Side-chain replacements in a nanobody modelled against NikR

An exposed aspartate, set in a helix between a threonine and a methionine, marked the site studied on NikR, the nickel-responsive transcriptional regulator of Methanobacterium spitsbergense. Beside that helix ran a strand with its backbone open to pairing. Nothing was measured in a laboratory: every structure and every effect was a computer prediction.

Target sequence: MSLPTKLLNKFDNMLGDRRYRSRSNGVQDAMKNYIEQYESINEIKGEEVGTIFILYDHHSRVLENIICIQNEYHMYINSVMHTHVTDNQSLEVIIVKGDIKYITNISDKLMGLNGVEEVKLTTILIDSK

Starting nanobody sequence: QVQLQESGGGLVMTGGSLRLSCAVSGRTRSVLNAAWFRQAPGKEREFVSGMTWYTGTTYSADSVKDRFTISRDKTKNTVYLQMNSLKPEDTAVYYCAAALEAFDLKKGDESRYAYWGQGTQVTVSS

Co-folded model of the target and the binder:
Amino acid sequence: MSLPTKLLNKFDNMLGDRRYRSRSNGVQDAMKNYIEQYESINEIKGEEVGTIFILYDHHSRVLENIICIQNEYHMYINSVMHTHVTDNQSLEVIIVKGDIKYITNISDKLMGLNGVEEVKLTTILIDSK
Amino acid sequence: QVQLQESGGGLVMTGGSLRLSCAVSGRTRSVLNAAWFRQAPGKEREFVSGMTWYTGTTYSADSVKDRFTISRDKTKNTVYLQMNSLKPEDTAVYYCAAALEAFDLKKGDESRYAYWGQGTQVTVSS
């Protein structure tokens, strides 16, 4: 297998700029990065566990809309914890598990509600076998 | 670890267009929000445009919302900023940023983004 000369020259120049010890080390890193990008794209189908923080005005009528969204996505919601934070604000913490696309849909819908002051989703990847 | 690399900056005439690219590599599954910021000489870095990674919702600052469009290529882990009708006021270093949290883009100041690129210079001449 051969490589185009222009491509190889550009690659060798980059290796010099980045102070690689050898072409072999540079190629190894390039292949690693490419494989990691491919795996990252395909891992979109994997399961995630996350938390959604919802800060809202409990004097507003937004709670029914929050509950509707939770019911619509009930299959992804493992637990819900509720606490009052101030005289006017409540916090809900929702533990979610599932495909990242559906988990992010939950947070997006919550962000669109009038009366919701803050939504934050954080996730952890689960490497399941 | 997420690495960001901007490209596509340069010199352009008033009224022209540029497309900036941001290659996102490393643990890209963890990225939930992405954004472009810019910093003009002598000014603070300011939000330009942002998007949610998986759902594709976008939000842009009022000063650019009719002219700039953020997007991404799902197959390449690349974020773009299409800049049209450029003005001298758009001259700045443009930064790509990524967050490992999803939050309302309208409430996303720079402190909410954990990873940053090195920046690419955009110069708009009259």

Residues were numbered sequentially along each chain, not by an antibody scheme. The aspartate, target D108, accepted a hydrogen bond from T55 in the binder's CDR2 loop, while binder L32 and Y54 rested against target I100. In CDR3, binder A102 paired its backbone with that of target L121. Salt bridges joined binder R29 to target E48 and binder R112 to target E118. This design served as the initial running best.

The first mutant was A102L+G108Q. Binder A102 had lain against target L121, and G108 had no lasting contact. Predicted binding was weaker. The leucine kept the backbone bond and reached target T104 and M111, but binder L32 lost target I100 and binder T55 lost target N105. A branched side chain may have nudged the neighbouring loops, although the glutamine, which stayed clear of the target, could also have contributed.

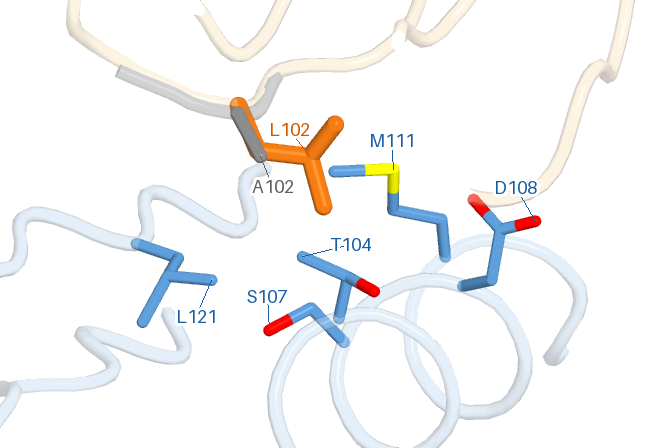
Binder A102L beside target T104, S107, D108, M111 and L121, with the old side chain gray, the new one orange and target residues blue. Dashes in these pictures mark polar contacts in a single prediction; only those that persist from model to model count as bonds in the text.

R29K+F103E altered CDR1 and CDR3. Besides bridging to target E48, binder R29 had bonded to the backbone of target E43 and leaned on E43 and L125; binder F103 had grazed target M111, E118 and V119. By the model, this mutant was far less likely to bind. It had no reliable placement, so its contacts could not be read. Lysine may have been a poor substitute for arginine's broad hydrogen-bonding group, or the glutamate may have been repelled by target E118.

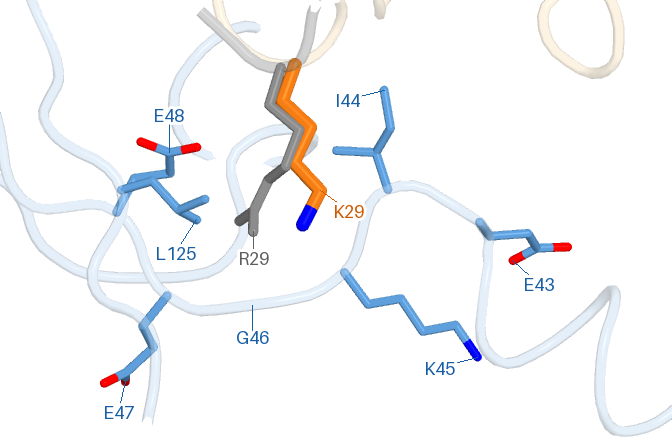
Binder R29K near target E43 to E48 and L125.

R29N+E101Y replaced the same arginine along with binder E101, which had rested on target K120. Predicted binding was much weaker, and no dependable complex emerged. Asparagine is short and neutral, so loss of the bridge to target E48 was a plausible cause, though the tyrosine also removed a charge complementary to target K120.

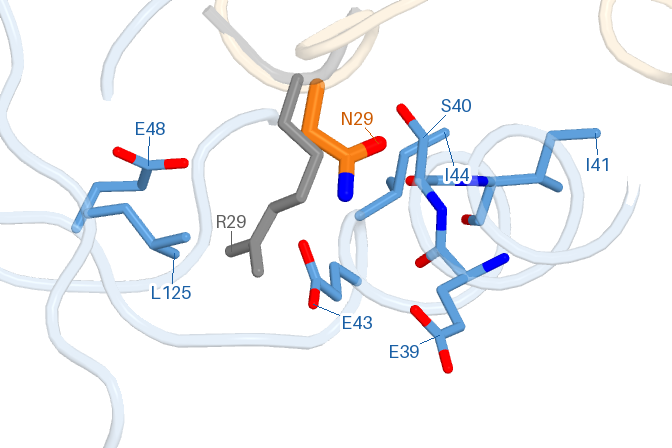
Binder R29N, overlaid on the earlier design's pose, near target S40, E43, I44, E48 and L125.

In Y54W+F103M, the replaced tyrosine had covered target I100 and T104, and the phenylalanine had skimmed the patch around target M111. The pair was expected to reduce affinity sharply. The model could not settle on a binding arrangement. Tryptophan may have been too bulky, or binder F103 may have been needed to support CDR3.

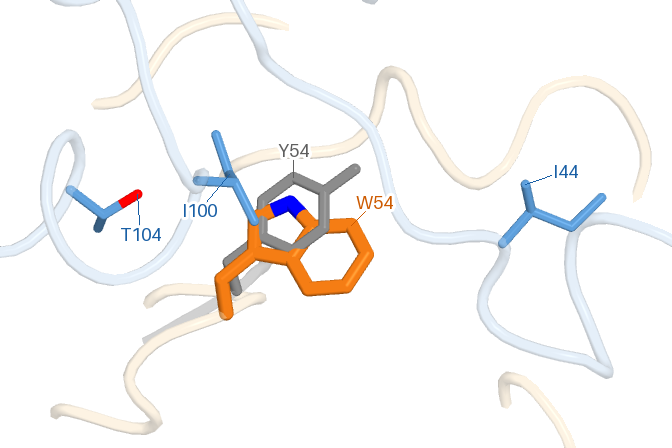
Binder Y54W with target I44, I100 and T104.

S30R+T52H changed binder S30, which had no regular partner, and T52, which only brushed target D108. Predicted binding was stronger, and this mutant became the running best. Binder H52 hydrogen-bonded to target D108 and lay against target M111, while binder R30 just reached target T123. The longer reach of histidine, with its ring and hydrogen-bond donor, offered the likelier explanation, but neither replacement was tested alone.

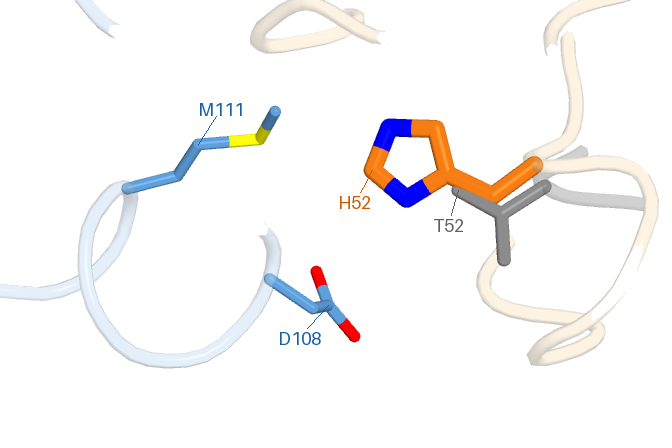
Binder T52H with target D108 and M111.

T57V+E101Q was made on that background, where binder T57 hydrogen-bonded to target D108 and binder E101 contacted target K120. The model rated it less likely to bind. Valine, similar in shape to threonine but without a hydroxyl, kept only marginal contact with the aspartate. Binder Q101 gained a hydrogen bond to target T122, which apparently did not make up for the lost hydroxyl, the lost negative charge, or both.

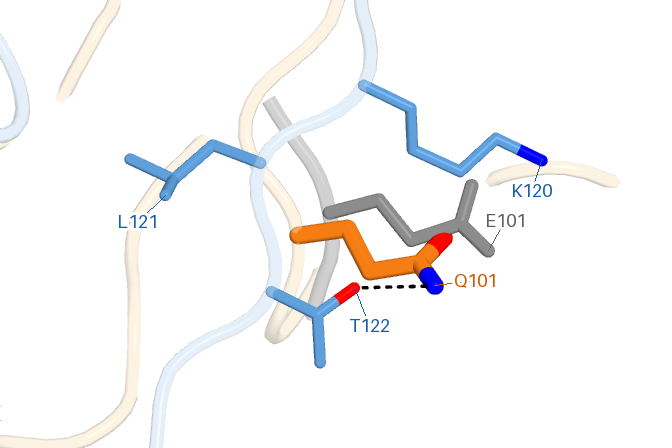
Binder E101Q with target K120, L121 and T122.

L32Y+T57N replaced the leucine that touched target I100 and L121 and the threonine bonded to target D108. A large reduction in affinity was predicted. With no trustworthy structure, the cause remained open: the tyrosine may have pushed a hydroxyl into a mostly nonpolar patch, or asparagine may have had the wrong geometry for the aspartate.

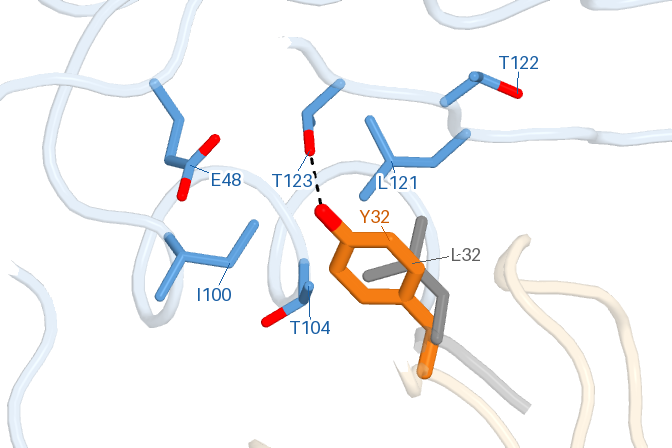
Binder L32Y near target E48, I100, T104 and L121 to T123.

L32F+T57S+A102M+D104N spanned all three loops. Binder L32 and A102 had both contacted target L121, with L32 also on target I100; binder T57 had bonded to target D108, and binder D104 had grazed target M111 and V119. The combination was expected to enhance affinity, and all four replacements were carried forward. Binder F32 covered target I100, T104 and T123, and binder S57 preserved the bond to the aspartate. Binder M102 kept its backbone pairing while stretching across target T104, S107, D108, M111 and L121. Elsewhere, binder R30 gained a salt bridge to target E48 and a hydrogen bond to T123, and binder T55 regained its bond to target D108. Fuller packing between helix and strand probably helped, though no single replacement could be credited.

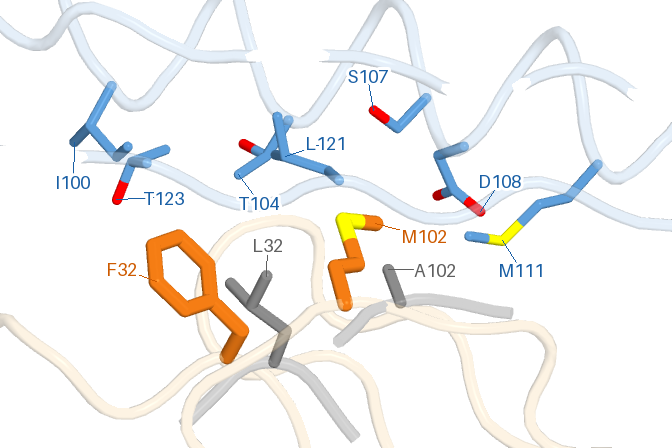
Binder A102M and L32F with target I100, T104, S107, D108, M111, L121 and T123.

F32Y+Y54D+F103G+R112K followed. Binder F32 and Y54 had shared target I100 and T104, binder F103 had lightly touched target M111 and V119, and binder R112 had bridged to target E118. Predicted binding was far weaker, and the nanobody could not be placed with confidence. Added polarity over target I100, a looser CDR3 and an altered salt bridge were all possible causes.

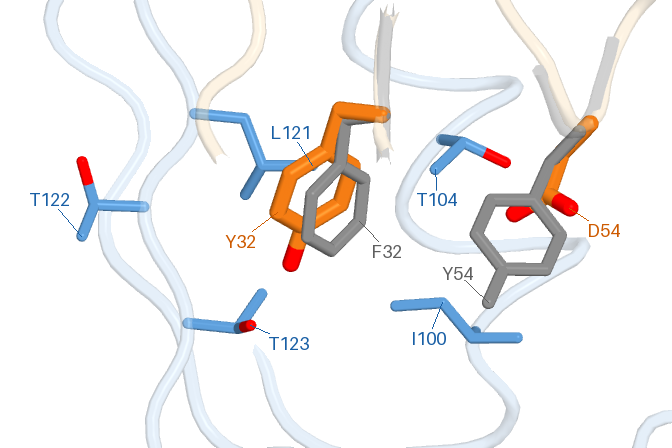
Binder F32Y and Y54D, overlaid on the earlier design's pose, with target I100, T104 and L121 to T123.

T55Y+E101Y+F103I+N104L replaced the threonine that touched target T104 and bonded to D108, the glutamate beside target K120, and two residues at the fringe of target M111 and V119. This mutant was much less likely to bind, by the model. No credible pose was available to explain why, but the tyrosines may have crowded positions that had held smaller polar groups.

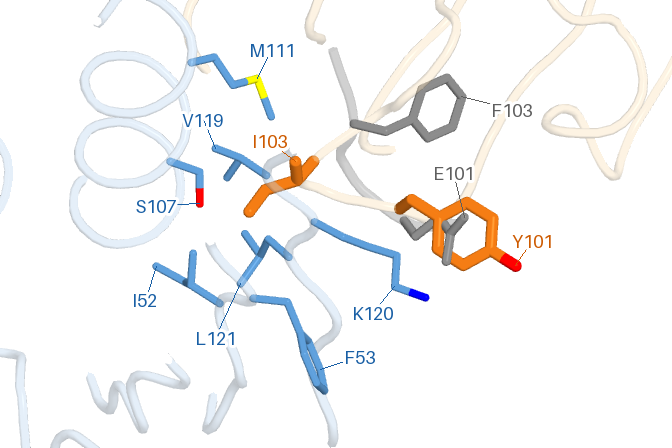
Binder E101Y and F103I, overlaid on the earlier design's pose, near target M111, V119, K120 and L121.

R29S+M102F exchanged the arginine paired with target E48 and the methionine lying between the target helix and L121. It was expected to reduce affinity greatly, and its binding geometry was uncertain. Serine could not supply a salt bridge, and a rigid ring may not have fitted where methionine could bend. Every mutant lacking binder R29 had fared very poorly, although each carried another replacement too.

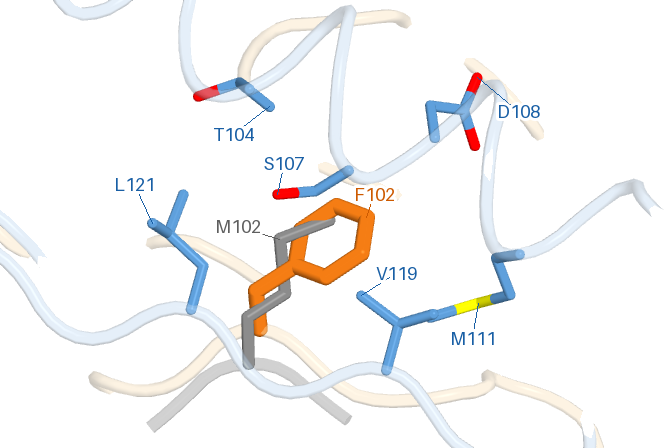
Binder M102F with target T104, S107, D108, M111, V119 and L121.

F32L+M102S put smaller side chains at two binder positions that had together covered the target helix from I100 to M111. Predicted binding weakened. Both new residues packed only against target L121, and binder R30 lost its links to target E48 and T123. Because the backbone pairing survived, the decline probably reflected reduced side-chain coverage and its effect on CDR1.

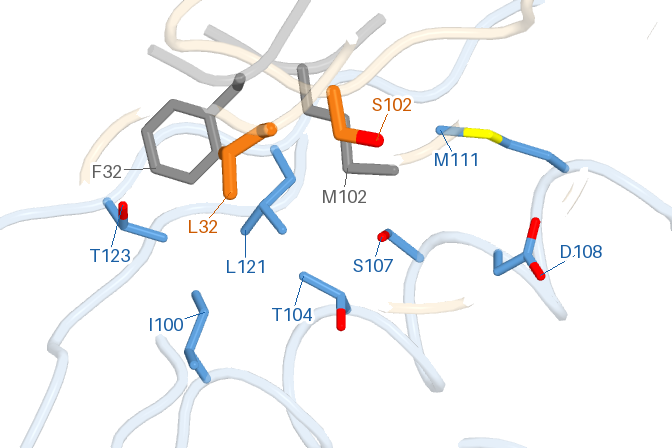
Binder M102S and F32L with target I100, T104, S107, D108, M111, L121 and T123.

F32L+M102L+N104D+G108Q changed those same helix-covering residues, together with binder N104, at the edge of target M111 and V119, and binder G108, which had no stable contact. The model judged binding less likely. Binder L102 retained target T104, M111 and L121 but not S107 or D108, and binder L32 retreated to target I100 and L121. Binder R30 again lost target E48 and T123. F32L was common to both mutants with that loss, suggesting that the phenylalanine helped position the arginine.

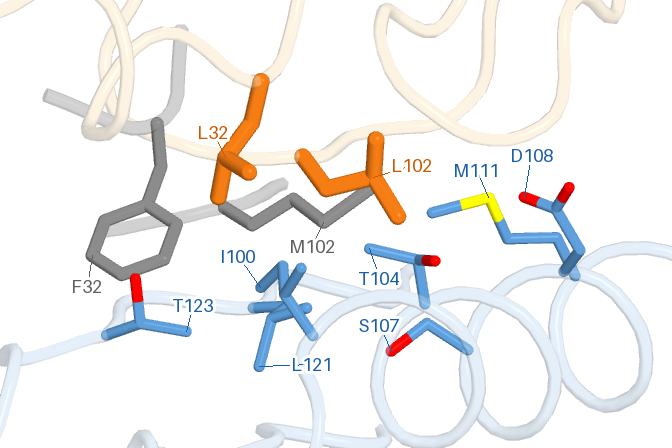
Binder M102L and F32L with target I100, T104, S107, D108, M111, L121 and T123.

Y54F+T55R altered neighbours in CDR2, the first resting on target I100 and T104 and the second bonded to target D108. Predicted binding was essentially unchanged, and the running best was retained. Binder F54 kept the tyrosine's contacts, suggesting that the hydroxyl was dispensable, while binder R55 bonded to target N105. The nanobody shifted, bringing its R30 against target E48 and I100 but breaking the links from binder R29, R30 and H52 to target E48, T123 and D108, respectively. Gains and losses appeared to cancel.

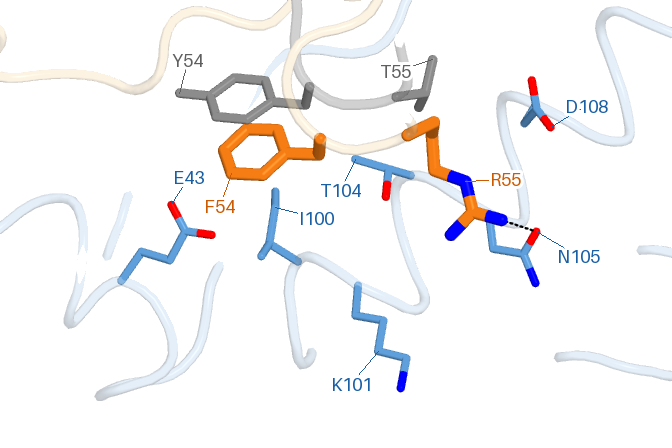
Binder T55R and Y54F with target E43, I100, K101, T104, N105 and D108.

L100T+G108R replaced two CDR3 residues, neither in sustained contact with the target. Predicted binding was far stronger, and both replacements entered the running best. The new side chains also stayed off the target, so their own contacts did not explain the result. Elsewhere, binder R29 and N104 gained hydrogen bonds to the backbones of target E43 and V119, respectively, and binder K107 traded its bond to the backbone of target E117 for packing against E118. The loop may have adopted a more suitable shape, or the added positive charge may have complemented this acidic region.

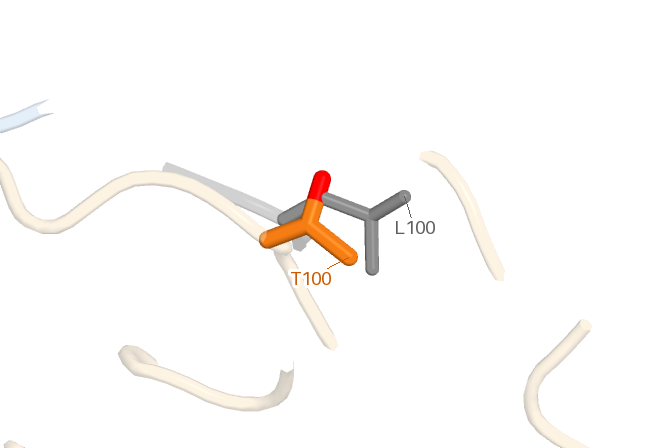
Binder L100T, with no target residue near enough to be drawn.

F32N+N104R replaced the ring covering target I100, T104 and T123 and the asparagine that now touched target M111 and bonded to V119. The expected affinity fell steeply. Binder R104 bonded to the backbones of target M111 and V116, but binder N32 hardly reached the ring's former partners. Binder R29 lost target E43 and E48, while binder R30 left target T123 and gained contacts with I44 and E48. Lost nonpolar packing and a rearranged CDR1 probably outweighed the new bonds, although a cost from the arginine could not be excluded.

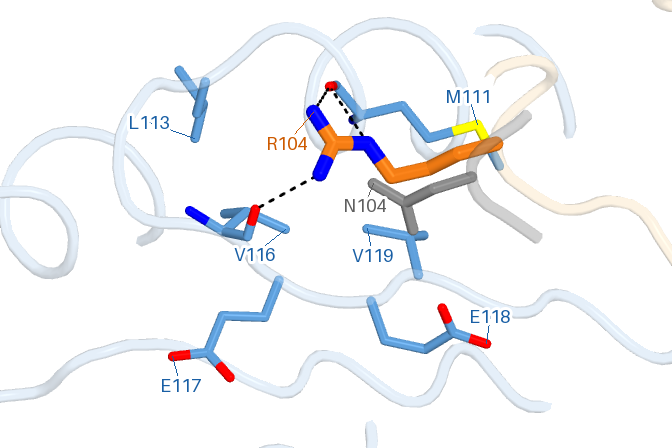
Binder N104R with target M111, L113 and V116 to V119.

The best design overall carried S30R+L32F+T52H+T57S+L100T+A102M+D104N+G108R. Its interface was modelled with confidence, and its predicted binding was far stronger than that of the starting nanobody.

Final sequence: QVQLQESGGGLVMTGGSLRLSCAVSGRTRRVFNAAWFRQAPGKEREFVSGMHWYTGSTYSADSVKDRFTISRDKTKNTVYLQMNSLKPEDTAVYYCAAATEMFNLKKRDESRYAYWGQGTQVTVSS

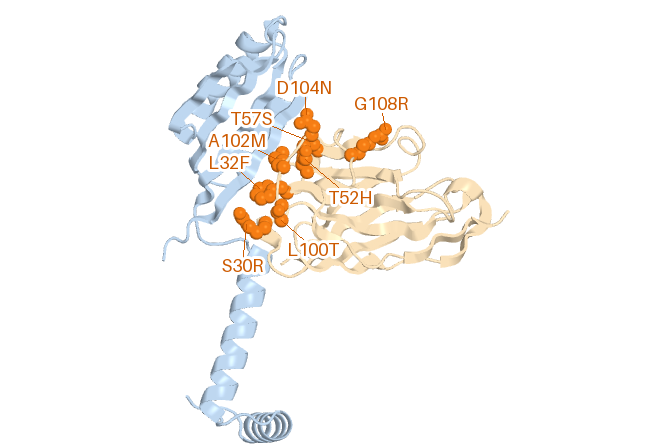
The whole final complex, with the target pale blue, the binder pale orange and side chains that differ from the start as orange spheres.

Overall, the predictions favored a binder that filled the space between the target helix and strand and surrounded it with polar bonds. The preferred core had phenylalanine at binder position 32 and tyrosine or phenylalanine at 54, both over target I100 and T104, and a flexible methionine at binder 102 whose backbone paired with target L121. Target D108 was best served by histidine at binder 52 and small hydroxyl side chains at 55 and 57. The acidic flanks suited arginines at binder 29 and 30, facing target E48, and at binder 112, facing target E118. Within CDR3, the model favored asparagine at 104, bonded to the target backbone, and threonine at 100 together with arginine at 108, despite that pair's lack of direct contact.

The predictions disfavored mutants that replaced binder R29 or F103, put tyrosine or asparagine at 32, put tryptophan or aspartate at 54, removed the hydroxyl at 57, changed E101, or exchanged M102 for serine, leucine or phenylalanine. Because replacements were always made in groups, these preferences were firmer for the combinations than for any single position.